Shaping a nanobody against the toxin RelE

The starting design is a 122-residue nanobody that sits against the addiction module toxin RelE, from the Terrabacteria group, mainly through its CDR1 and CDR2 loops.

Target sequence: MPEFQLVPSKRFEDDFRELPKKIQSQVLKALDRIKTDPYHGQKLRGVKIGQYRYRVGDYRIRYDIERLAIYLHVVRHRSEVYRK

Starting nanobody: QVQLVESGGGMVQPGGSLRLSCAASGFTFVLYGMSWVRRAPGKGPEWVSTIESRGGKTYYADSVKGRFTISRDNAKNTLYLQMNSLKPEDTALYYCARARGLLLGVDGLDHWGQGTQVTVSS

Predicted structure:
């Protein structure tokens, strides 16, 4: 059975570090679910990077799937999507 | 910059125990899988054990299964290897390494510490 592997980007790491501790805990649990079934996240149309979105309260994790790698791009508050 | 510093090695008799520690800094420890790798004299690197990010699943080489336990303390940015029932064959320089996407083996380990020596002899 193939196992997916999470590959955090530097930007994801920086975003994660700035999150409140409670949200960090929730994001870590969400990463477990994403690793188990990355295709369960919402696939977004019309974007080149971060085609999958997974909701964690008011925050969104954006990622892409390549073979068995899950590339974690950002984790941002829903109101901050276009900040960078 | 990523830094990994191993400690806890030493000399111990067969059947003894040691606990290795690895202090991590320069990166967000909880997001990365971590591994122990060892290198016996005159031999190439041998993967020993891996723990997933966050401390979920653990994996062991057959040669250490049941005797070694990998663990992590994400609050202290520290990786551990509890080694019980040590054998002369476990004599090696033990390295802490950061995994990036790969759970088993030495491929995909992007940063290594300097190692701590474990010697098992009577």
């Amino acid at each position: 059975m193939p196992e997916f592997q999470l590959v955090p980007s530097k930007r994801f790491e920086d975003d994660f570090r700035e999150l409140p501790k409670k949200i960090q805990s929730q994001v870590l649990k969400a990463l477990d679910r994403i690793k188990t079934d990355p295709y369960h996240g919402q696939k977004l149309r019309g974007v080149k990077i971060g085609q999958y979105r997974y909701r964690v309260g008011d925050y969104r994790i954006r990622y892409d799937i390549e073979r068995l790698a899950i590339y974690l791009h950002v984790v941002r508050h829903r109101s901050e999507v276009y900040r960078k | 910059q990523v830094q990994l510093v191993e400690s806890g090695g030493g000399m111990v008799q067969p059947g003894g125990s040691l606990r290795l520690s690895c202090a991590a800094s320069g990166f967000t420890f909880v997001l990365y899988g971590m591994s122990w790798v060892r290198r016996a004299p005159g031999k190439g690197p041998e993967w020993v054990s891996t723990i997933e990010s966050r401390g979920g699943k653990t994996y062991y080489a057959d040669s250490v299964k049941g005797r070694f336990t990998i663990s992590r303390d994400n609050a202290k940015n520290t990786l551990y290897l509890q080694m019980n029932s040590l054998k002369p064959e476990d004599t090696a320089l033990y390295y802490c390494a950061r995994a990036r996407g790969l759970l088993l083996g030495v491929d995909g380990l992007d940063h290594w510490g300097q190692g701590t020596q474990v010697t098992v002899s009577s």

All structures and binding outcomes here are computed predictions, not measurements. Residues are numbered sequentially along each chain, not by an antibody scheme.

In CDR1, T28, V30, L31 and Y32 cover a patch formed by target P8, F12, E13, F16 and L28, with hydrogen bonds to target E13 and R17. In CDR2, E52, R54 and K57 form salt bridges with target K35, D32 and E3 respectively, although E52 also lies near the like charge of E3. In CDR3, R100 hydrogen-bonds to the backbone of target P8. Each trial modifies the running best, which is at first this design.

Trial 1 makes T28V+K57S, and with these the binder is predicted to hold the target more avidly. In CDR1, valine gives up threonine's side-chain hydrogen bonds to target E13 and R17, but keeps the backbone bond to E13 and still rests against E13 and F16. In CDR2, serine replaces the salt bridge to target E3 with a hydrogen bond. Exposed polar interactions compete with water, so those surrendered may have been worth little. Neither substitution can be credited alone, and both are carried forward.

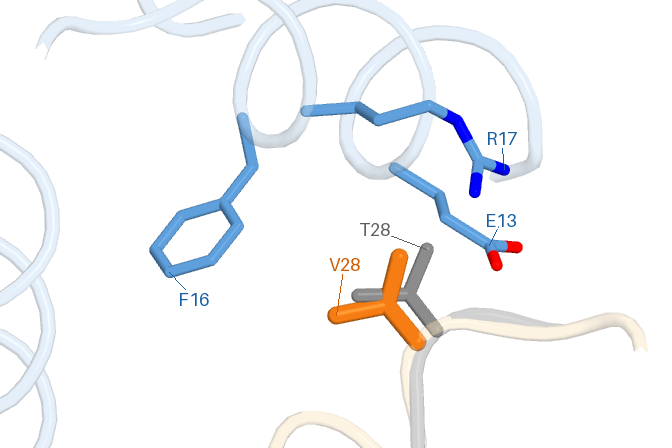
T28V beside target E13, F16 and R17, with the old side chain gray, the new one orange and target residues blue. Throughout, dashed lines are the polar contacts of just the one model drawn; the text follows the consensus of the predictions, so the two can differ.

In trial 2, the binder with V28T+Y32F+E52S is a weaker predicted hit than the running best. Threonine stays against target E13 and F16 but lacks the backbone hydrogen bond, and phenylalanine has no hydroxyl to offer E13. In CDR2, serine loses glutamate's salt bridge to target K35 and its hydrogen bond to Q5. Polar links disappear from both loops at once, so the cost cannot be apportioned.

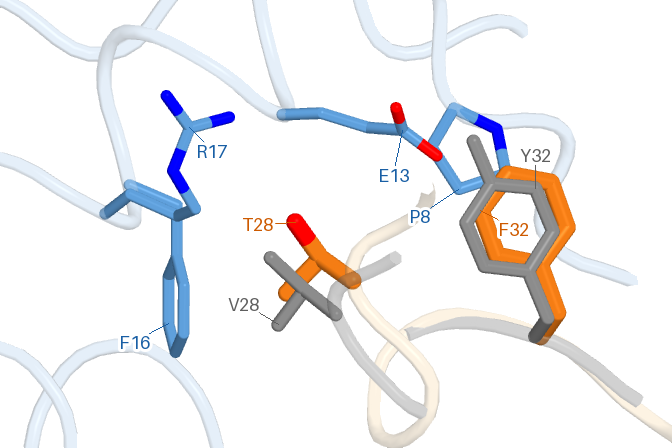
V28T and Y32F with target P8, E13, F16 and R17.

The F27H+V30T+R54L variant of trial 3 shows essentially unchanged binding in the prediction. Binder position 27 remains at the fringe of the interface, and T30 meets target L28 as the similarly shaped valine did. L54 forfeits the salt bridge to target D32 but lies against target L6, L31 and D32, so new nonpolar contact may offset the lost charge pair. The variant is not kept.

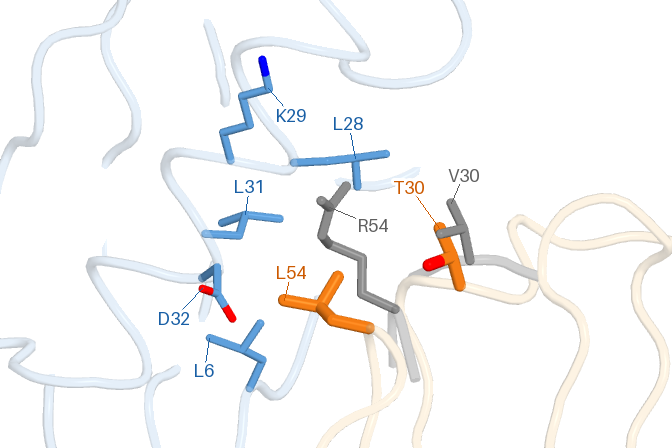
R54L and V30T with target L6, L28, K29, L31 and D32.

In trial 4, V28S weakens predicted binding. Serine keeps the backbone hydrogen bond to target E13 and adds one from its side chain, but no longer reaches target F16. Binder V30 picks up contact with that ring without rescuing the design. The likely lesson is that covering F16 from position 28 is worth more than an extra hydrogen bond.

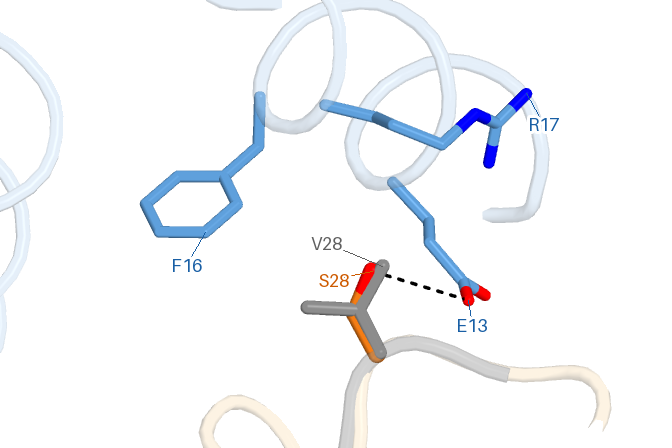
V28S with target E13, F16 and R17.

Trial 5 tries V28N, with which the binder is expected to bind far less avidly. Valine fitted against target E13 and F16, whereas this variant cannot be placed reliably on the target, leaving no new contacts to inspect. Asparagine is polar and lacks valine's branch close to the backbone, so it plausibly suits the spot beside F16 poorly.

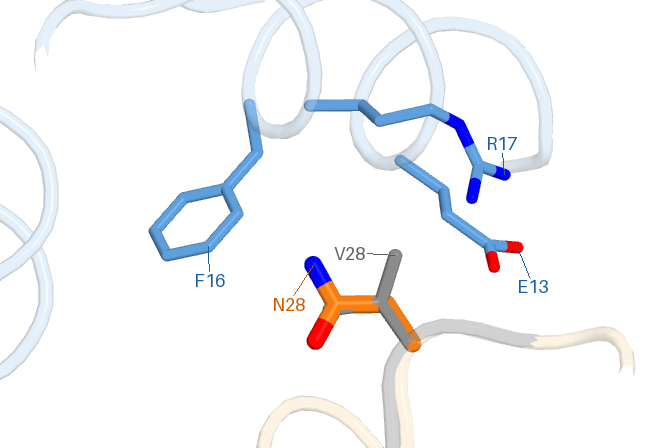
V28N laid onto the earlier design's pose, with target E13, F16 and R17.

The binder with R54Y, in trial 6, is modelled as a weaker hit than the running best. Arginine in this CDR2 position lies along target L28 and D32 and pairs with the aspartate's charge, while tyrosine retains only the L28 contact. Unlike leucine in trial 3, it finds no new partners in exchange for the salt bridge, which may explain the difference.

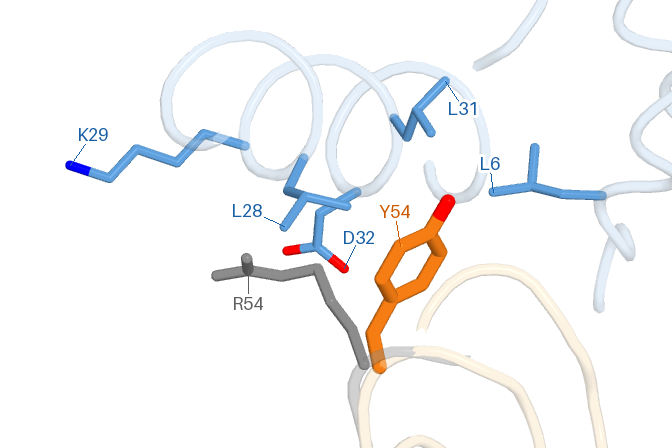
R54Y with target L6, L28, K29, L31 and D32.

In trial 7, the V28S+E52S variant shows much poorer computed binding. S28 again loses target F16, and S52 only grazes target Q5 and K35, where glutamate made a hydrogen bond and a salt bridge. Since V28S alone costs less, the comparison suggests that binder E52 is useful despite its proximity to the negative target E3.

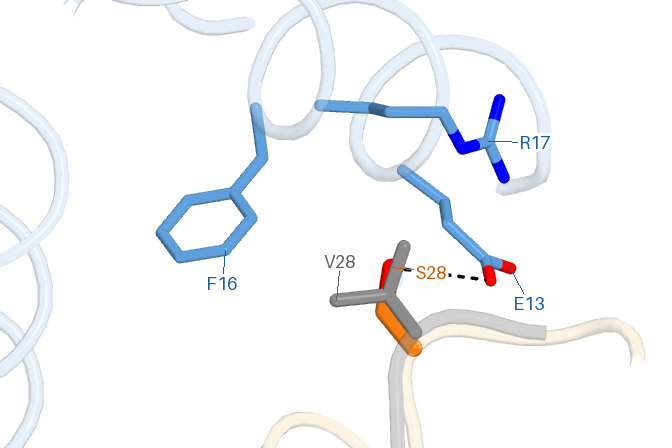
V28S, one of the paired substitutions, with target E13, F16 and R17.

Trial 8 changes CDR3 through A99F+R100H+L102V, which greatly improves predicted binding. In the running best, R100 only brushes target V7, but histidine settles against V7 and P8 and hydrogen-bonds to the P8 backbone. V102 keeps leucine's contacts with target Q5 and L68 and adds A69, while F99 just reaches Q5, where alanine had no steady partner. The loop appears to fit the target's strands more closely, though the share of each substitution is unknown. All three enter the running best.

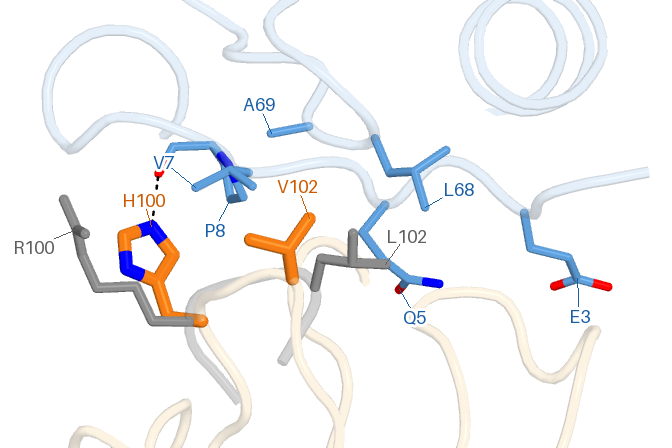
L102V and R100H with target E3, Q5, V7, P8, L68 and A69.

With V28N+Y32K+R54S, in trial 9, the binder is predicted to bind much less avidly. No dependable arrangement of the complex emerges. The substitutions remove the valine beside target F16, the tyrosine over P8 and E13, and the arginine paired with D32. V28N was similarly disruptive alone, so this result says little about the other two.

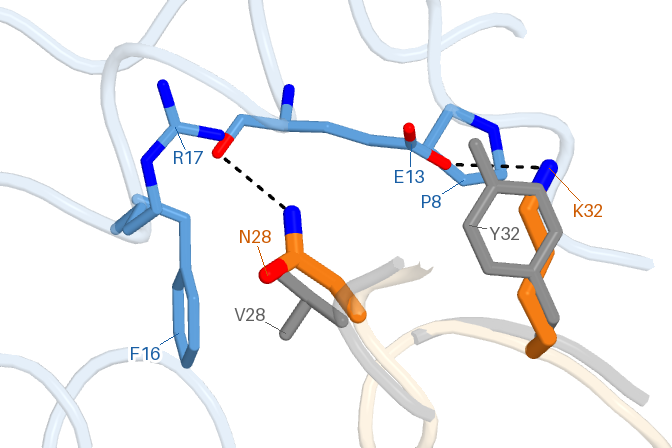
V28N and Y32K with target P8, E13, F16 and R17.

In trial 10, the binder with D107E is computed to be a hit comparable to the running best. Neither acid makes lasting contact with the target from this CDR3 position, so the extra length probably has little to act on. Binder R54 gains a hydrogen bond to the backbone of target L28 without evident benefit, and D107 stays.

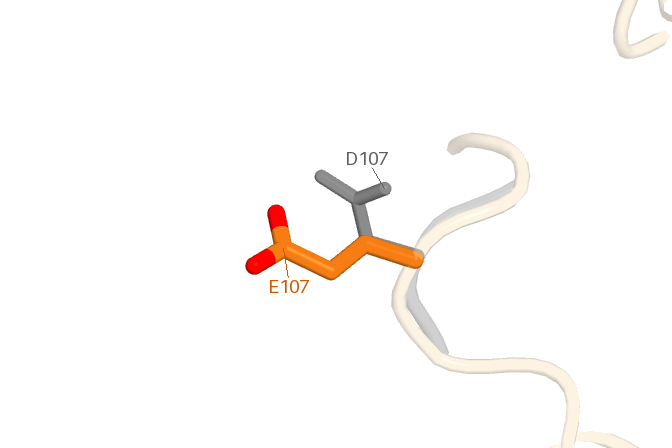
D107E, with no target residue close enough to be drawn.

The V28T+H100G+L104I variant of trial 11 shows far poorer predicted binding. Threonine restores side-chain hydrogen bonds to target E13 and R17, and I104 skims target Q5. Glycine, however, loses histidine's snug contact with target V7 and P8 along with the bond to the P8 backbone. Elsewhere, binder V30 gains target F16 and binder E52 loses its bond to Q5. Removing the histidine, and perhaps loosening CDR3 with glycine, is a plausible cause, but it is not isolated.

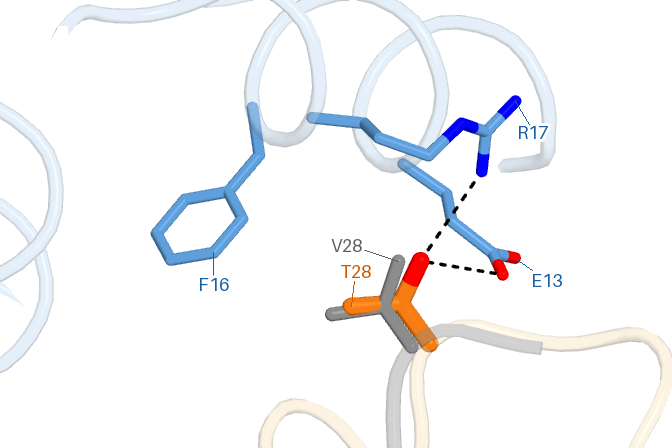
V28T with target E13, F16 and R17.

In trial 12, Y32F has no appreciable effect on modelled binding. The CDR1 ring still lies over target P8 and E13, and only the hydrogen bond to E13 goes. The hydroxyl therefore seems dispensable, which hints that the loss in trial 2 owed more to the other substitutions. The running best keeps tyrosine.

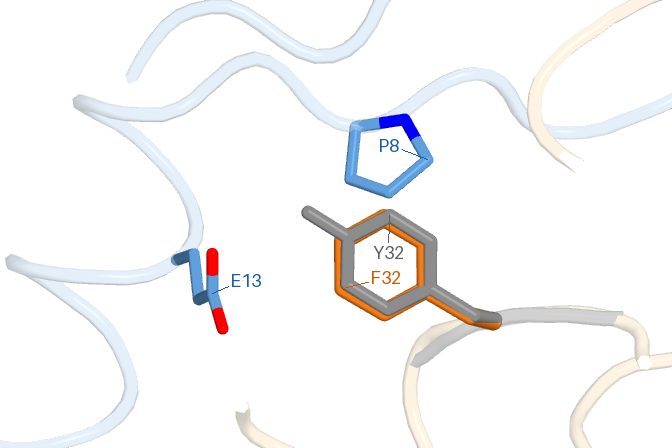
Y32F with target P8 and E13.

With L104I alone, in trial 13, the binder is expected to bind much as before. Leucine at this CDR3 position has no steady partner, and isoleucine makes only glancing contact with target Q5. The substitution is not retained, and it is unlikely to account for the decline in trial 11.

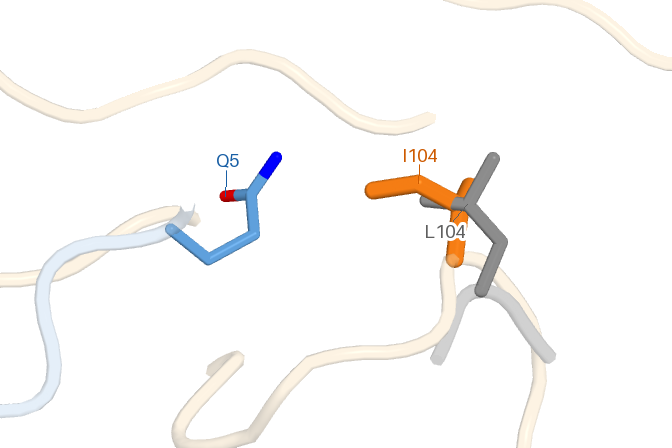
L104I with target Q5.

In trial 14, the binder with V30F+E52V+S57R is a far weaker predicted hit than the running best. F30 reaches target F16 as well as L28, but V52 loses the salt bridge to target K35 and the hydrogen bond to Q5. R57 leans on target E3 without keeping serine's hydrogen bond or forming a salt bridge. Losing E52 again accompanies a decline, although added bulk at binder positions 30 and 57 could also contribute.

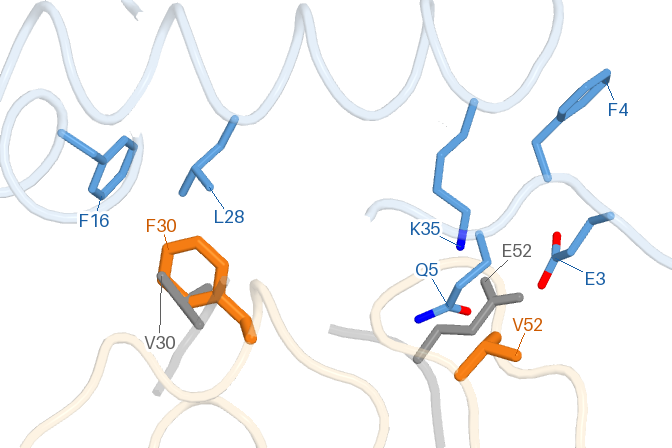
E52V and V30F with target E3, F4, Q5, F16, L28 and K35.

The S53N variant of trial 15 shows better predicted binding. Serine in this CDR2 position lightly touches target L6, and the longer asparagine also brushes target K35. Meanwhile, binder E52 loses its hydrogen bond to target Q5. These contacts do not explain the gain, but the substitution is tested alone, and it joins the running best.

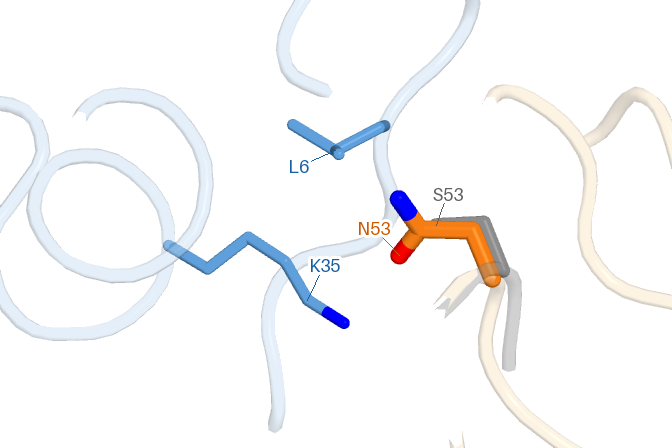
S53N with target L6 and K35.

In trial 16, Y59E leaves computed binding about the same. The CDR2 tyrosine rests on target E3 and hydrogen-bonds to it, whereas glutamate contacts target M1 and bonds to its backbone. Binder E52 and S57 also engage M1, and E52 is no longer close to the like charge of E3. One set of contacts at the target's N-terminus seems to replace another, and Y59 is kept.

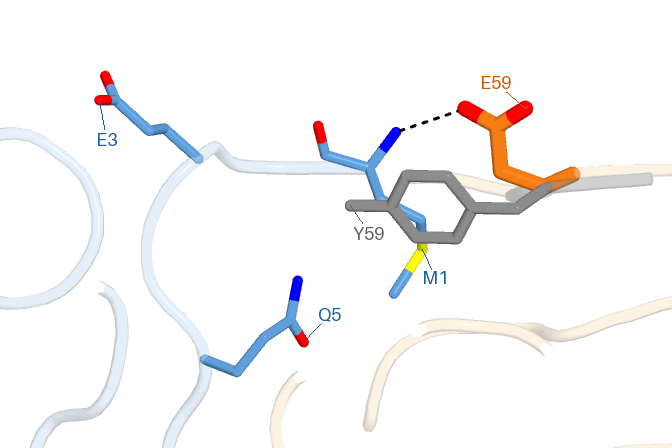
Y59E with target M1, E3 and Q5.

With Y59A+V102A, in trial 17, the binder is predicted to bind about as avidly as before. A59 trades target E3 for M1, which binder S57 also engages, and A102 keeps target A69 while losing L68. The close approach of binder E52 to target E3 is again relieved, perhaps offsetting the lost contacts. Neither substitution is carried forward.

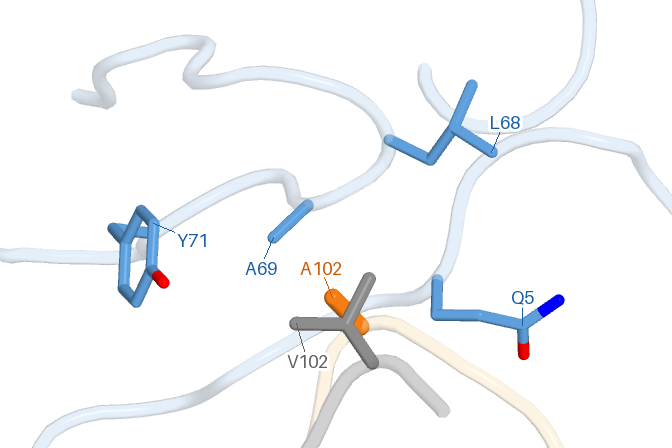
V102A with target Q5, L68, A69 and Y71.

The best design overall is thus that of trial 15. It carries T28V+S53N+K57S+A99F+R100H+L102V, has a confidently modelled interface, and is predicted to bind far better than the starting nanobody.

Final sequence: QVQLVESGGGMVQPGGSLRLSCAASGFVFVLYGMSWVRRAPGKGPEWVSTIENRGGSTYYADSVKGRFTISRDNAKNTLYLQMNSLKPEDTALYYCARFHGVLLGVDGLDHWGQGTQVTVSS

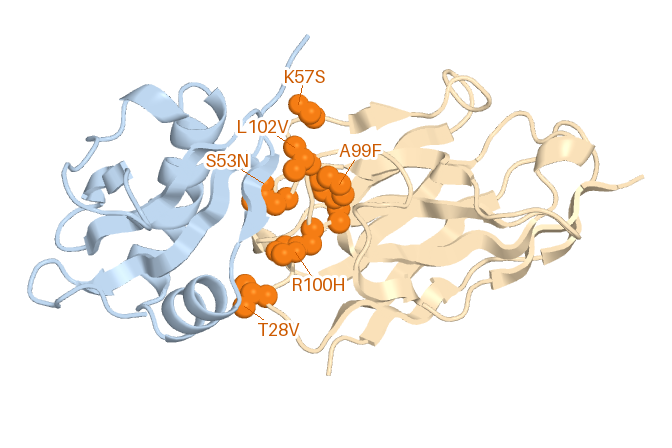
The final complex, with the target pale blue, the binder pale orange and side chains that differ from the start as orange spheres.

Against the target's helical patch around E13 and F16, the predictions favor a compact nonpolar valine at binder position 28, alongside L31 and an aromatic ring at 32, either tyrosine or phenylalanine. In CDR2 they favor glutamate at 52 facing target K35, asparagine at 53, and arginine at 54 facing target D32, though leucine may serve there. Serine at 57 is supported only in combination with V28. Along the target's strands they favor F99, H100 and V102 as a set, with the histidine against target V7 and P8.

Binder positions 59, 104 and 107 tolerate the changes tried, and 102 accepts alanine when paired with Y59A. The predictions argue against serine or asparagine at 28 and tyrosine at 54 and, on the evidence of combined substitutions, against replacing E52 with a small uncharged residue or H100 with glycine. They also disfavor gaining a hydrogen bond at position 28 at the expense of its contact with target F16.